# A helical minibinder against a Rhodobacterales PIN domain

A lone tryptophan stood out in this site, on a mostly helical surface that mixed hydrophobic side chains with arginines and acids. The target was a PIN domain-containing protein from Rhodobacterales, and the binder had 72 residues. Structures and binding outcomes alike came from computational modelling, with nothing measured.

Target: MDSGPLVLFVFGTLRLDLVGTGKTQQHTQRMWQKLNDELLEIRKHISLPNVLTEASNHLGSGKQQAVDGAAFALSRYIANLEEIFQPSKNVTQLSEYEKVGLADAAIISCVPRLKKEKVRVFTQDYQLYNRLSQSDVDCVNIMHWLTPNRKYYS

Starting binder: NNVSYPYLLFWYEVGKLILRMLEEGKGSRRERKGRLEILRKVAEILKDSPDPEFQRFYRELKRFIREVERAA

A model of the two together, with the target as the first chain:
């Protein structure tokens, strides 16, 4: 998972009633439920230190009353995932780094492995989604789950 | 459900935390309602696990949820 969906997952697990507020203002409880349903069917969870650090900062640094149990819940999720270690000095050599930042560039640096292992990437960033899709990585943009229920595009 | 054991363990450990929060704290009605909703989902996730510890916790969750619903 990219940091955005990971924040939604952890925050919603602890305060589902507050999904749609603060750091989750762009999310819904139905998005949380759909994300959880997808994750329940996944055998192995994979992440990167850069992604986990961003999620940790969003869960703790953005709120004065940090959600009780967020640090614990994140630590328990991390305890059993497989972590890919990419030296940051190698990641910053990617041509995309200056455009997308270190965390997204770290994900892009893993494309050969993501393809080989058929990893599904969850993100909420349309630029990262497009970039990974162009490389034939199985990528889900969770913002696509917010399809408005209108007859015509709004 | 073929939920992976590491992911079941996540929900077991986080579920214990949330249950403790409900037992110890007097949150708002909205806050308690949201946490109870999560505990119902934890129970569903652990329900069919063959692991004795997860089954013991599942039964504890069922009992707690029943008591809360009866008191409401």
């Amino acid at each position: 998972m990219d940091s955005g969906p990971l924040v939604l997952f952890v925050f919603g697990t602890l305060r589902l009633d507050l999904v749609g507020t603060g750091k989750t203002q762009q999310h819904t409880q139905r998005m949380w439920q759909k994300l959880n349903d997808e994750l329940l069917e996944i055998r192995k969870h994979i992440s990167l230190p850069n992604v986990l650090t961003e999620a940790s900062n969003h869960l703790g640094s953005g709120k004065q009353q940090a959600v009780d149990g967020a640090a614990f819940a994140l630590s328990r999720y991390i305890a059993n995932l497989e972590e890919i270690f990419q030296p940051s000095k190698n990641v910053t050599q990617l041509s995309e780094y200056e455009k997308v930042g270190l965390a997204d560039a770290a994900i892009i640096s893993c494309v050969p492995r993501l393809k080989k292992e058929k990893v599904r990437v969850f993100t909420q960033d349309y630029q990262l989604y497009n970039r990974l899709s162009q490389s034939d990585v199985d990528c889900v943009n969770i913002m696509h789950w917010l399809t408005p229920n209108r007859k015509y595009y709004s | 459900n073929n939920v992976s054991y590491p992911y079941l363990l996540f929900w077991y450990e986080v579920g214990k935390l949330i249950l403790r929060m409900l037992e110890e704290g007097k949150g708002s009605r909205r806050e308690r309602k949201g946490r109870l909703e999560i505990l119902r989902k934890v129970a569903e996730i652990l329900k069919d696990s063959p692991d004795p510890e997860f089954q013991r916790f599942y039964r504890e969750l069922k009992r707690f949820i029943r008591e809360v619903e009866r008191a409401a």

Each variant carried changes to the binder and was compared with the parent, the best design up to that point.

## The ends of the site

The first variant, Leu17 to Val with Glu31 to Tyr, was predicted to be very harmful. Leu17 had rested on the target's Gly69 and Phe72, and Glu31 on its Arg15. No reliable binding mode emerged, so shorter reach and lost charge were only possible explanations.

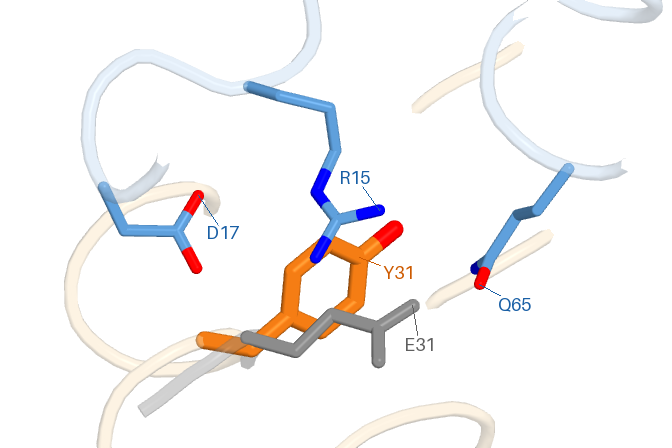
Glu31 to Tyr near target Arg15, Asp17 and Gln65, with the old side chain gray, the new one orange and the target blue. Here and below, any dashes link polar atoms that lie close in one sampled model; the discussion ignores those that don't recur across predictions.

Asn1 to Ser with Lys41 to Phe was predicted to be helpful. Lys41 had lain against the target's Trp32 and hydrogen-bonded to Gln33, whereas the phenylalanine covered its Asn36 and Leu40, plausibly adding hydrophobic burial. Neither residue at position 1 held a lasting contact. This became the parent.

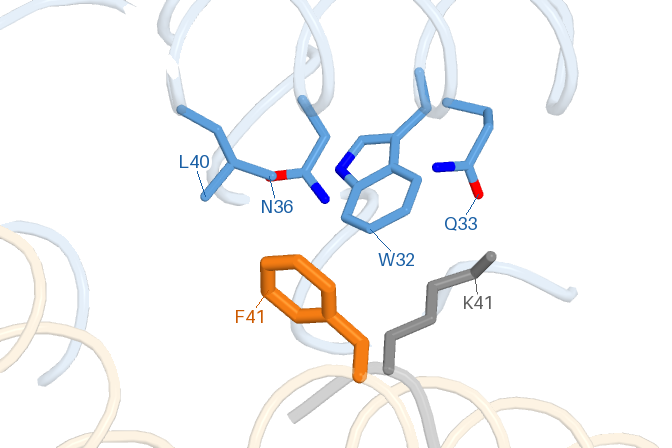
Lys41 to Phe beside target Trp32, Gln33, Asn36 and Leu40.

## The first helix and its neighbours

Together, Trp11 to Ile, Glu13 to Arg and Ile45 to Met were predicted to be severely harmful. Trp11 had covered the target's Phe9 and Thr13, Glu13 had paired with its Arg76, and Ile45 had grazed its Leu40. The complex could not be modelled confidently, perhaps because arginine now faced arginine.

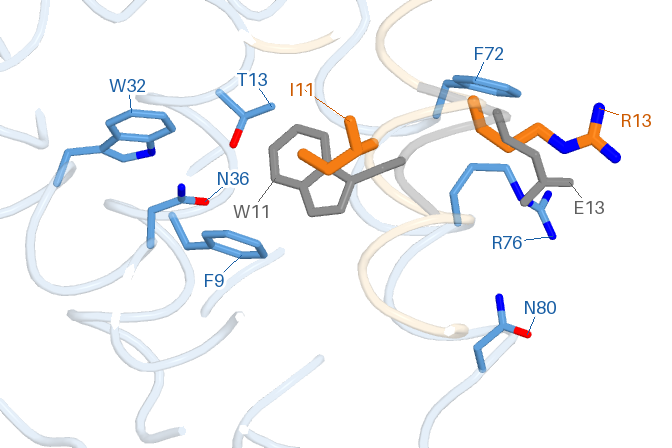
Glu13 to Arg and Trp11 to Ile near target Phe9, Thr13 and Arg76.

Val3 to Pro with Trp11 to Arg came out as very harmful in the prediction. Proline kept valine's contact with the target's Leu40. Arginine still met the target's Phe9 and hydrogen-bonded to its Thr13 and Asn36, but those bonds may not have repaid burying a charge.

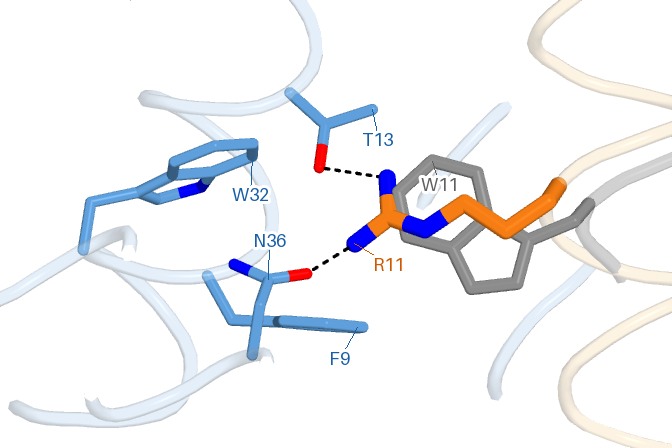
Trp11 to Arg among target Phe9, Thr13, Trp32 and Asn36.

Pairing Val3 to Pro with Leu17 to Met was predicted to be harmful. Proline stayed on the target's Leu40 and methionine on its Gly69 and Phe72, so the contacts did not explain the decline.

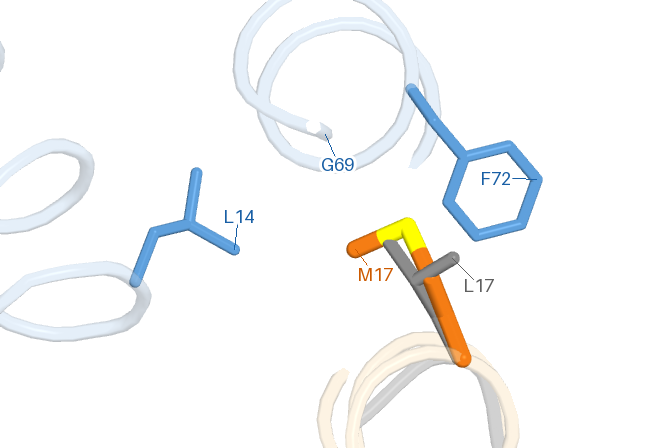
Leu17 to Met beside target Leu14, Gly69 and Phe72.

## The charged rim

Met21 to Arg and Glu31 to Arg were jointly predicted to be harmful. Position 21 added a salt bridge to its existing contact with the target's Asp68, but position 31 traded its bridge to the target's Arg15 for a like-charge encounter. The repulsion may have outweighed the gain.

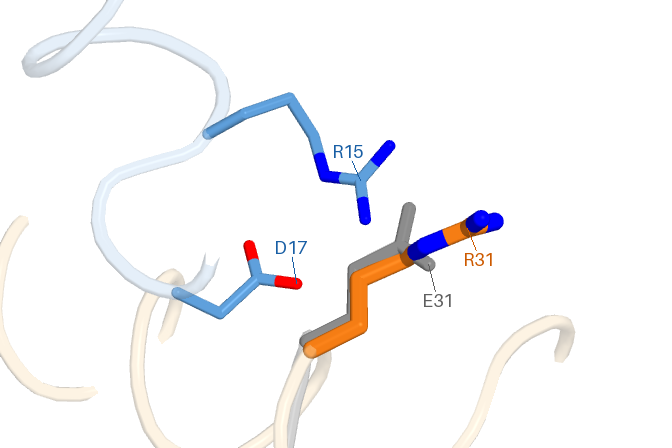
Glu31 to Arg near target Arg15 and Asp17.

The prediction for Glu13 to Lys with Phe41 to Tyr was strongly harmful. Lysine lay against the target's Phe72 and Arg76 without the salt bridge, a likely cost. Tyrosine left the target's Leu40 for its Trp32 and Gln33, while keeping Asn36.

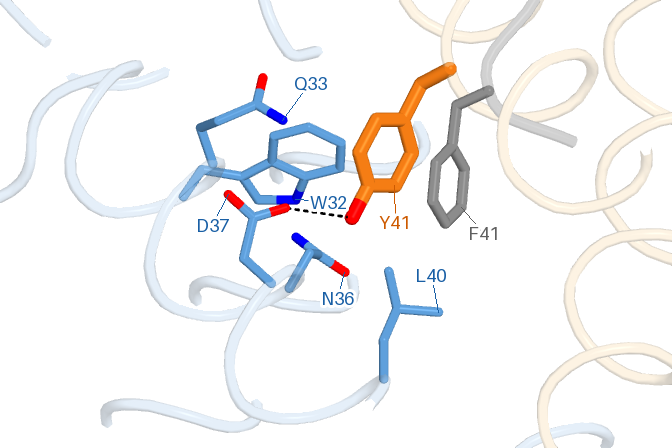
Phe41 to Tyr near target Trp32, Gln33, Asn36 and Leu40.

## Around the target's Thr13 and Phe9

Asn2 to Leu with Ile38 to Ser was predicted to be very harmful. Position 2 merely shifted a glancing contact from the target's Arg43 to Leu40. Serine hydrogen-bonded to the target's Thr13 backbone but gave up isoleucine's packing on Trp32, and was probably too small to fill the space.

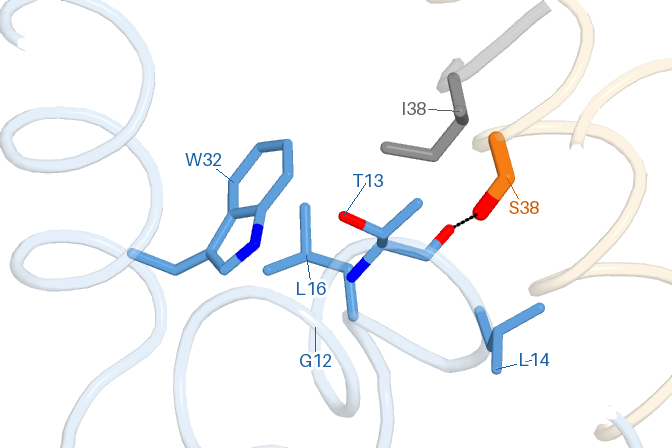
Ile38 to Ser near target Thr13, Leu16 and Trp32.

Pro6 to Val with Trp11 to Pro was predicted to be severely harmful. The original residues had met the target's Asn80 and its Phe9 and Thr13, respectively, and the variant found no dependable placement. Proline lacks an amide hydrogen and could have disrupted the helix at position 11.

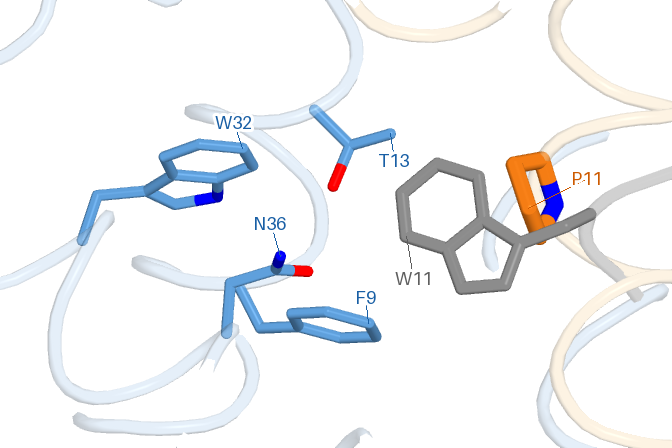
Trp11 to Pro near target Phe9, Thr13, Trp32 and Asn36.

Changing Trp11, Leu17 and Ile38 all to Met was predicted to be helpful. Positions 11 and 17 kept their partners, and position 38 added the target's Thr13 to its contact with Trp32. The binder's Ser4 gained hydrogen bonds to the backbone of target Leu40 and Ile42. Flexible side chains may have let the helices settle better, though no single methionine could be credited. All were carried forward.

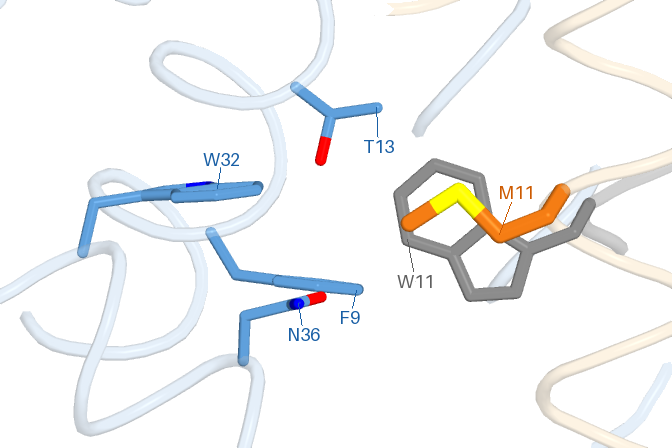
Trp11 to Met beside target Phe9, Thr13, Trp32 and Asn36.

Ser4 to Gln, Phe10 to Gly and Phe41 to Tyr made a variant predicted to be very harmful. Glutamine lost serine's bonds to the target backbone. Glycine removed a ring that had nestled among the target's Phe9, Ala73, Arg76 and Tyr77, presumably leaving a cavity. Tyrosine's new hydrogen bond to target Asn36 did not rescue the combination.

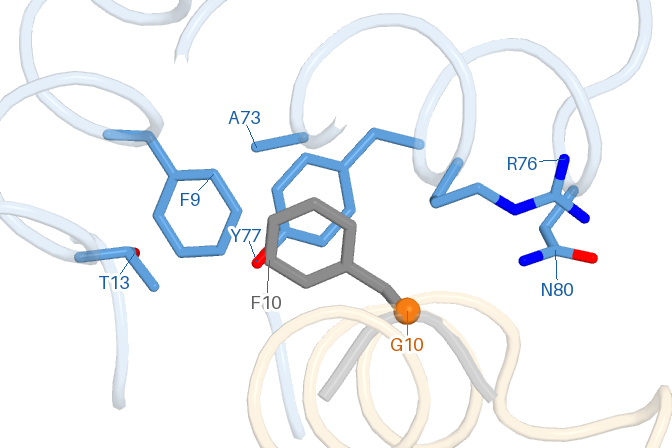
Phe10 to Gly among target Phe9, Ala73, Arg76 and Tyr77.

## The periphery and the face over Arg76 of the target

Pro6 to Ile with Glu44 to Arg was predicted to be helpful. Isoleucine, like proline, only brushed the target's Arg43, His45 and Asn80, and position 44 made no persistent contact before or after. The binder's Ser4 gained another bond to the target's Leu40 backbone, but the contacts explained little. This variant became the parent.

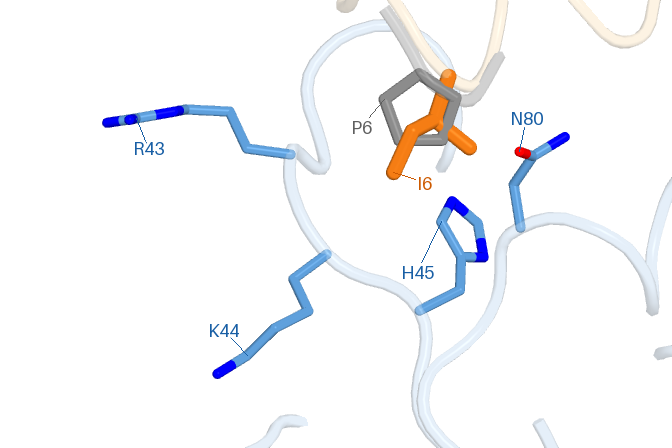
Pro6 to Ile near target Arg43, His45 and Asn80.

For Glu13 to Leu with Met17 to Leu, the predicted effect was very harmful. Leu17 kept methionine's partners, the target's Gly69 and Phe72. Leu13 still touched the target's Arg76 but could not form the salt bridge, suggesting that the acid mattered even when its replacement was neutral.

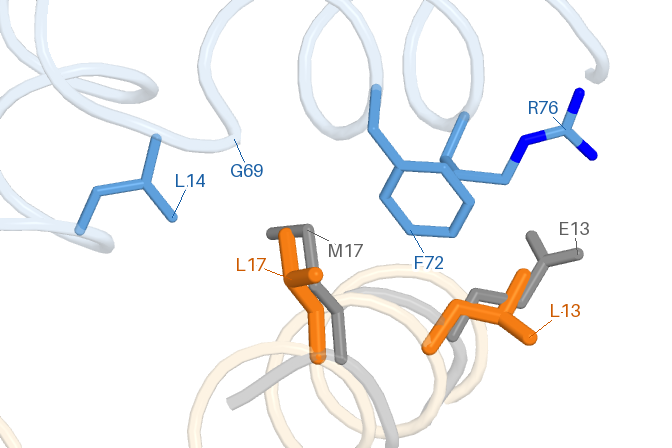
Met17 to Leu and Glu13 to Leu near target Gly69, Phe72 and Arg76.

Glu13 to Arg, Met17 to Asp and Arg35 to Gln were together predicted to be severely harmful. Glutamine removed a positive charge near the target's Arg15, but the other changes reversed the charge facing its Arg76 and put an acid where methionine had covered its Phe72. Either might explain why no trustworthy complex formed.

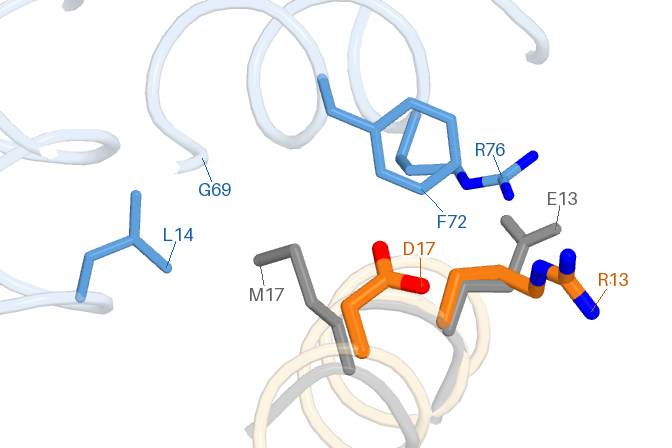
Glu13 to Arg and Met17 to Asp near target Gly69, Phe72 and Arg76.

## The centre and the adjoining backbone

Leu9 to Met, Phe10 to Tyr and Ile45 to Lys were predicted to be harmless, with essentially no net effect. Positions 9 and 45 stayed marginal. Tyrosine kept the target's Phe9 and Tyr77, left Arg76, reached Ala73 and hydrogen-bonded to Thr13, so this pocket seemed to accept either ring. The parent was retained.

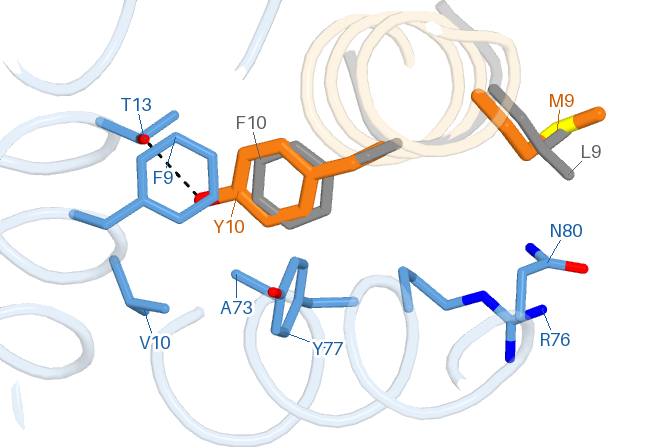
Phe10 to Tyr and Leu9 to Met near target Phe9, Thr13, Tyr77 and Asn80.

The combination of Val3 to Pro and Met38 to Gln was predicted to be helpful. Proline again sat on the target's Leu40. Methionine had lain on the target's Thr13 and Trp32, whereas glutamine packed against Thr13, Leu14 and Leu16 and hydrogen-bonded to the backbone of Gly12, Thr13 and Leu16. Its amide plausibly satisfied exposed backbone groups while filling more space than serine had. The binder's Arg35 also gained a salt bridge to target Asp68, although Glu31 lost its bridge to target Arg15. Both changes were kept.

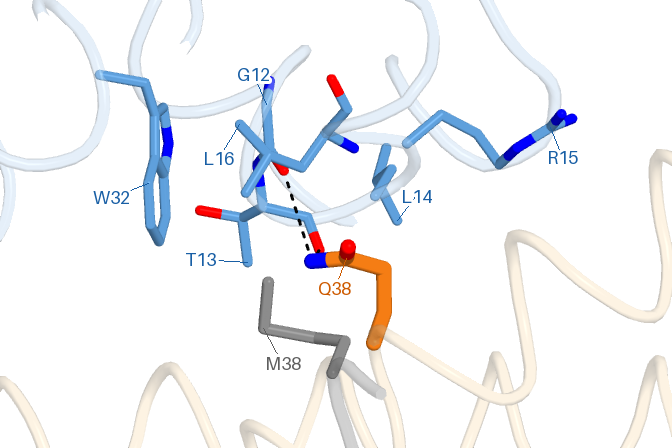
Met38 to Gln beside target Gly12, Thr13, Leu14 and Leu16.

Tyr7 to Ala with Ile18 to Val was predicted to be very harmful. Tyrosine had touched the target's Phe9, Asn36 and Leu40 and hydrogen-bonded to Asn36, but alanine reached only Leu39 and Leu40. Valine loosened its hold on the target's Leu14. Both truncations probably cost burial.

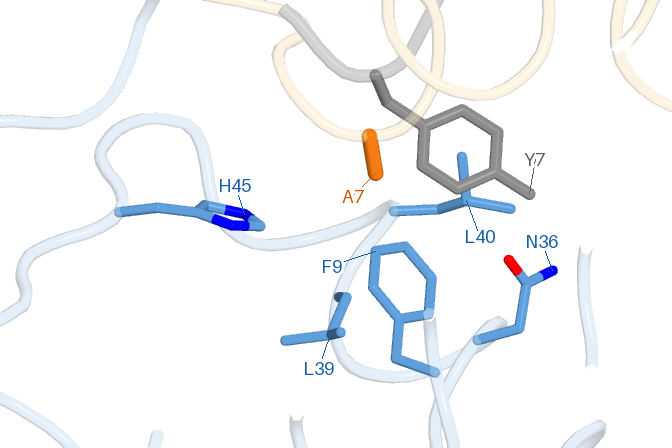
Tyr7 to Ala near target Phe9, Asn36, Leu39 and Leu40.

Phe10 to Arg with Met17 to Ser was predicted to be severely harmful. It removed hydrophobic cover from the target's Phe9, Tyr77 and Phe72 and introduced a positive charge near its Arg76. These were plausible causes, but the modelled placement was too uncertain to inspect.

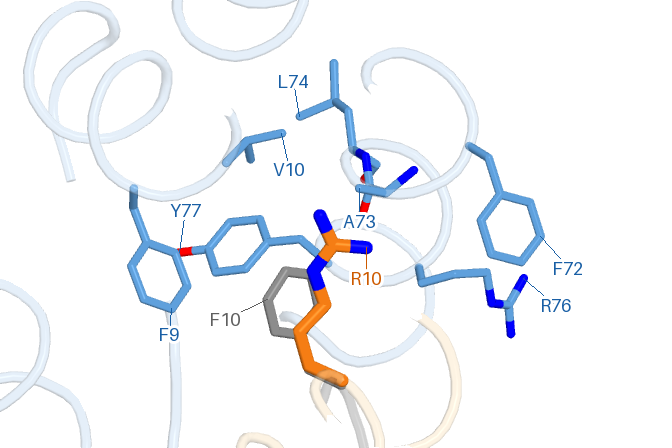
Phe10 to Arg, laid onto the parent's pose, near target Phe9, Arg76 and Tyr77.

With Tyr7 to Glu, Leu9 to Glu and Arg30 to Lys, the prediction was strongly harmful. Glu7 kept tyrosine's neighbours but exchanged the hydrogen bond to target Asn36 for one to its Leu40 backbone. Positions 9 and 30 remained marginal. An acid against the target's Phe9 and Leu40 was probably costly to desolvate.

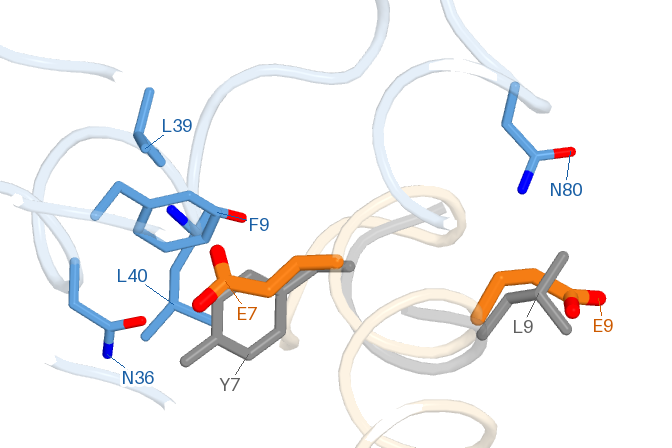
Tyr7 to Glu and Leu9 to Glu near target Phe9, Asn36, Leu40 and Asn80.

## What the target wants

The best design carried Ser1, Pro3, Ile6, Met11, Met17, Gln38, Phe41 and Arg44. Its interface was modelled confidently, and its predicted binding was far better than the starting binder's.

Final binder: SNPSYIYLLFMYEVGKMILRMLEEGKGSRRERKGRLEQLRFVARILKDSPDPEFQRFYRELKRFIREVERAA

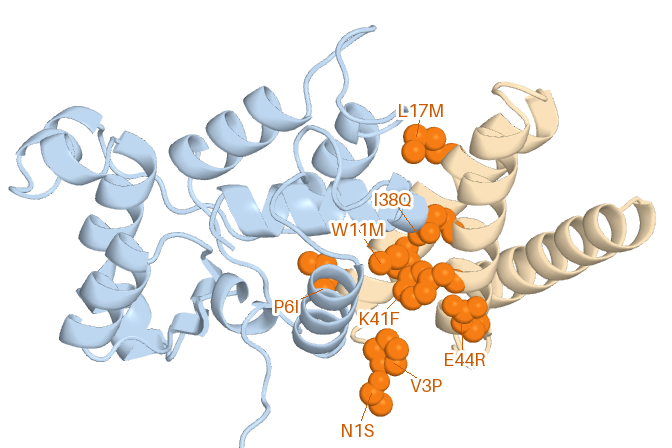
The final complex, with the target pale blue, the binder pale orange and side chains that differ from the start as orange spheres.

Every variant combined changes, so preferences at single positions remained inferences. The predictions favored a hydrophobic core around the target's Phe9, with binder Tyr7 also bonding to target Asn36, an aromatic ring at position 10 and methionine at 11. Binder Met17 covered the target's Phe72, Ile18 its Leu14 and Phe41 its Trp32.

Around that core, they favored well-placed polar groups: binder Glu13 opposite target Arg76, and Ser4 and Gln38 against the target's backbone. They disfavored charges at binder positions 7, 10, 11 and 17, much smaller side chains at 7, 10 and 38, proline at 11, loss of the acid at 13, and positive charges introduced opposite the target's arginines.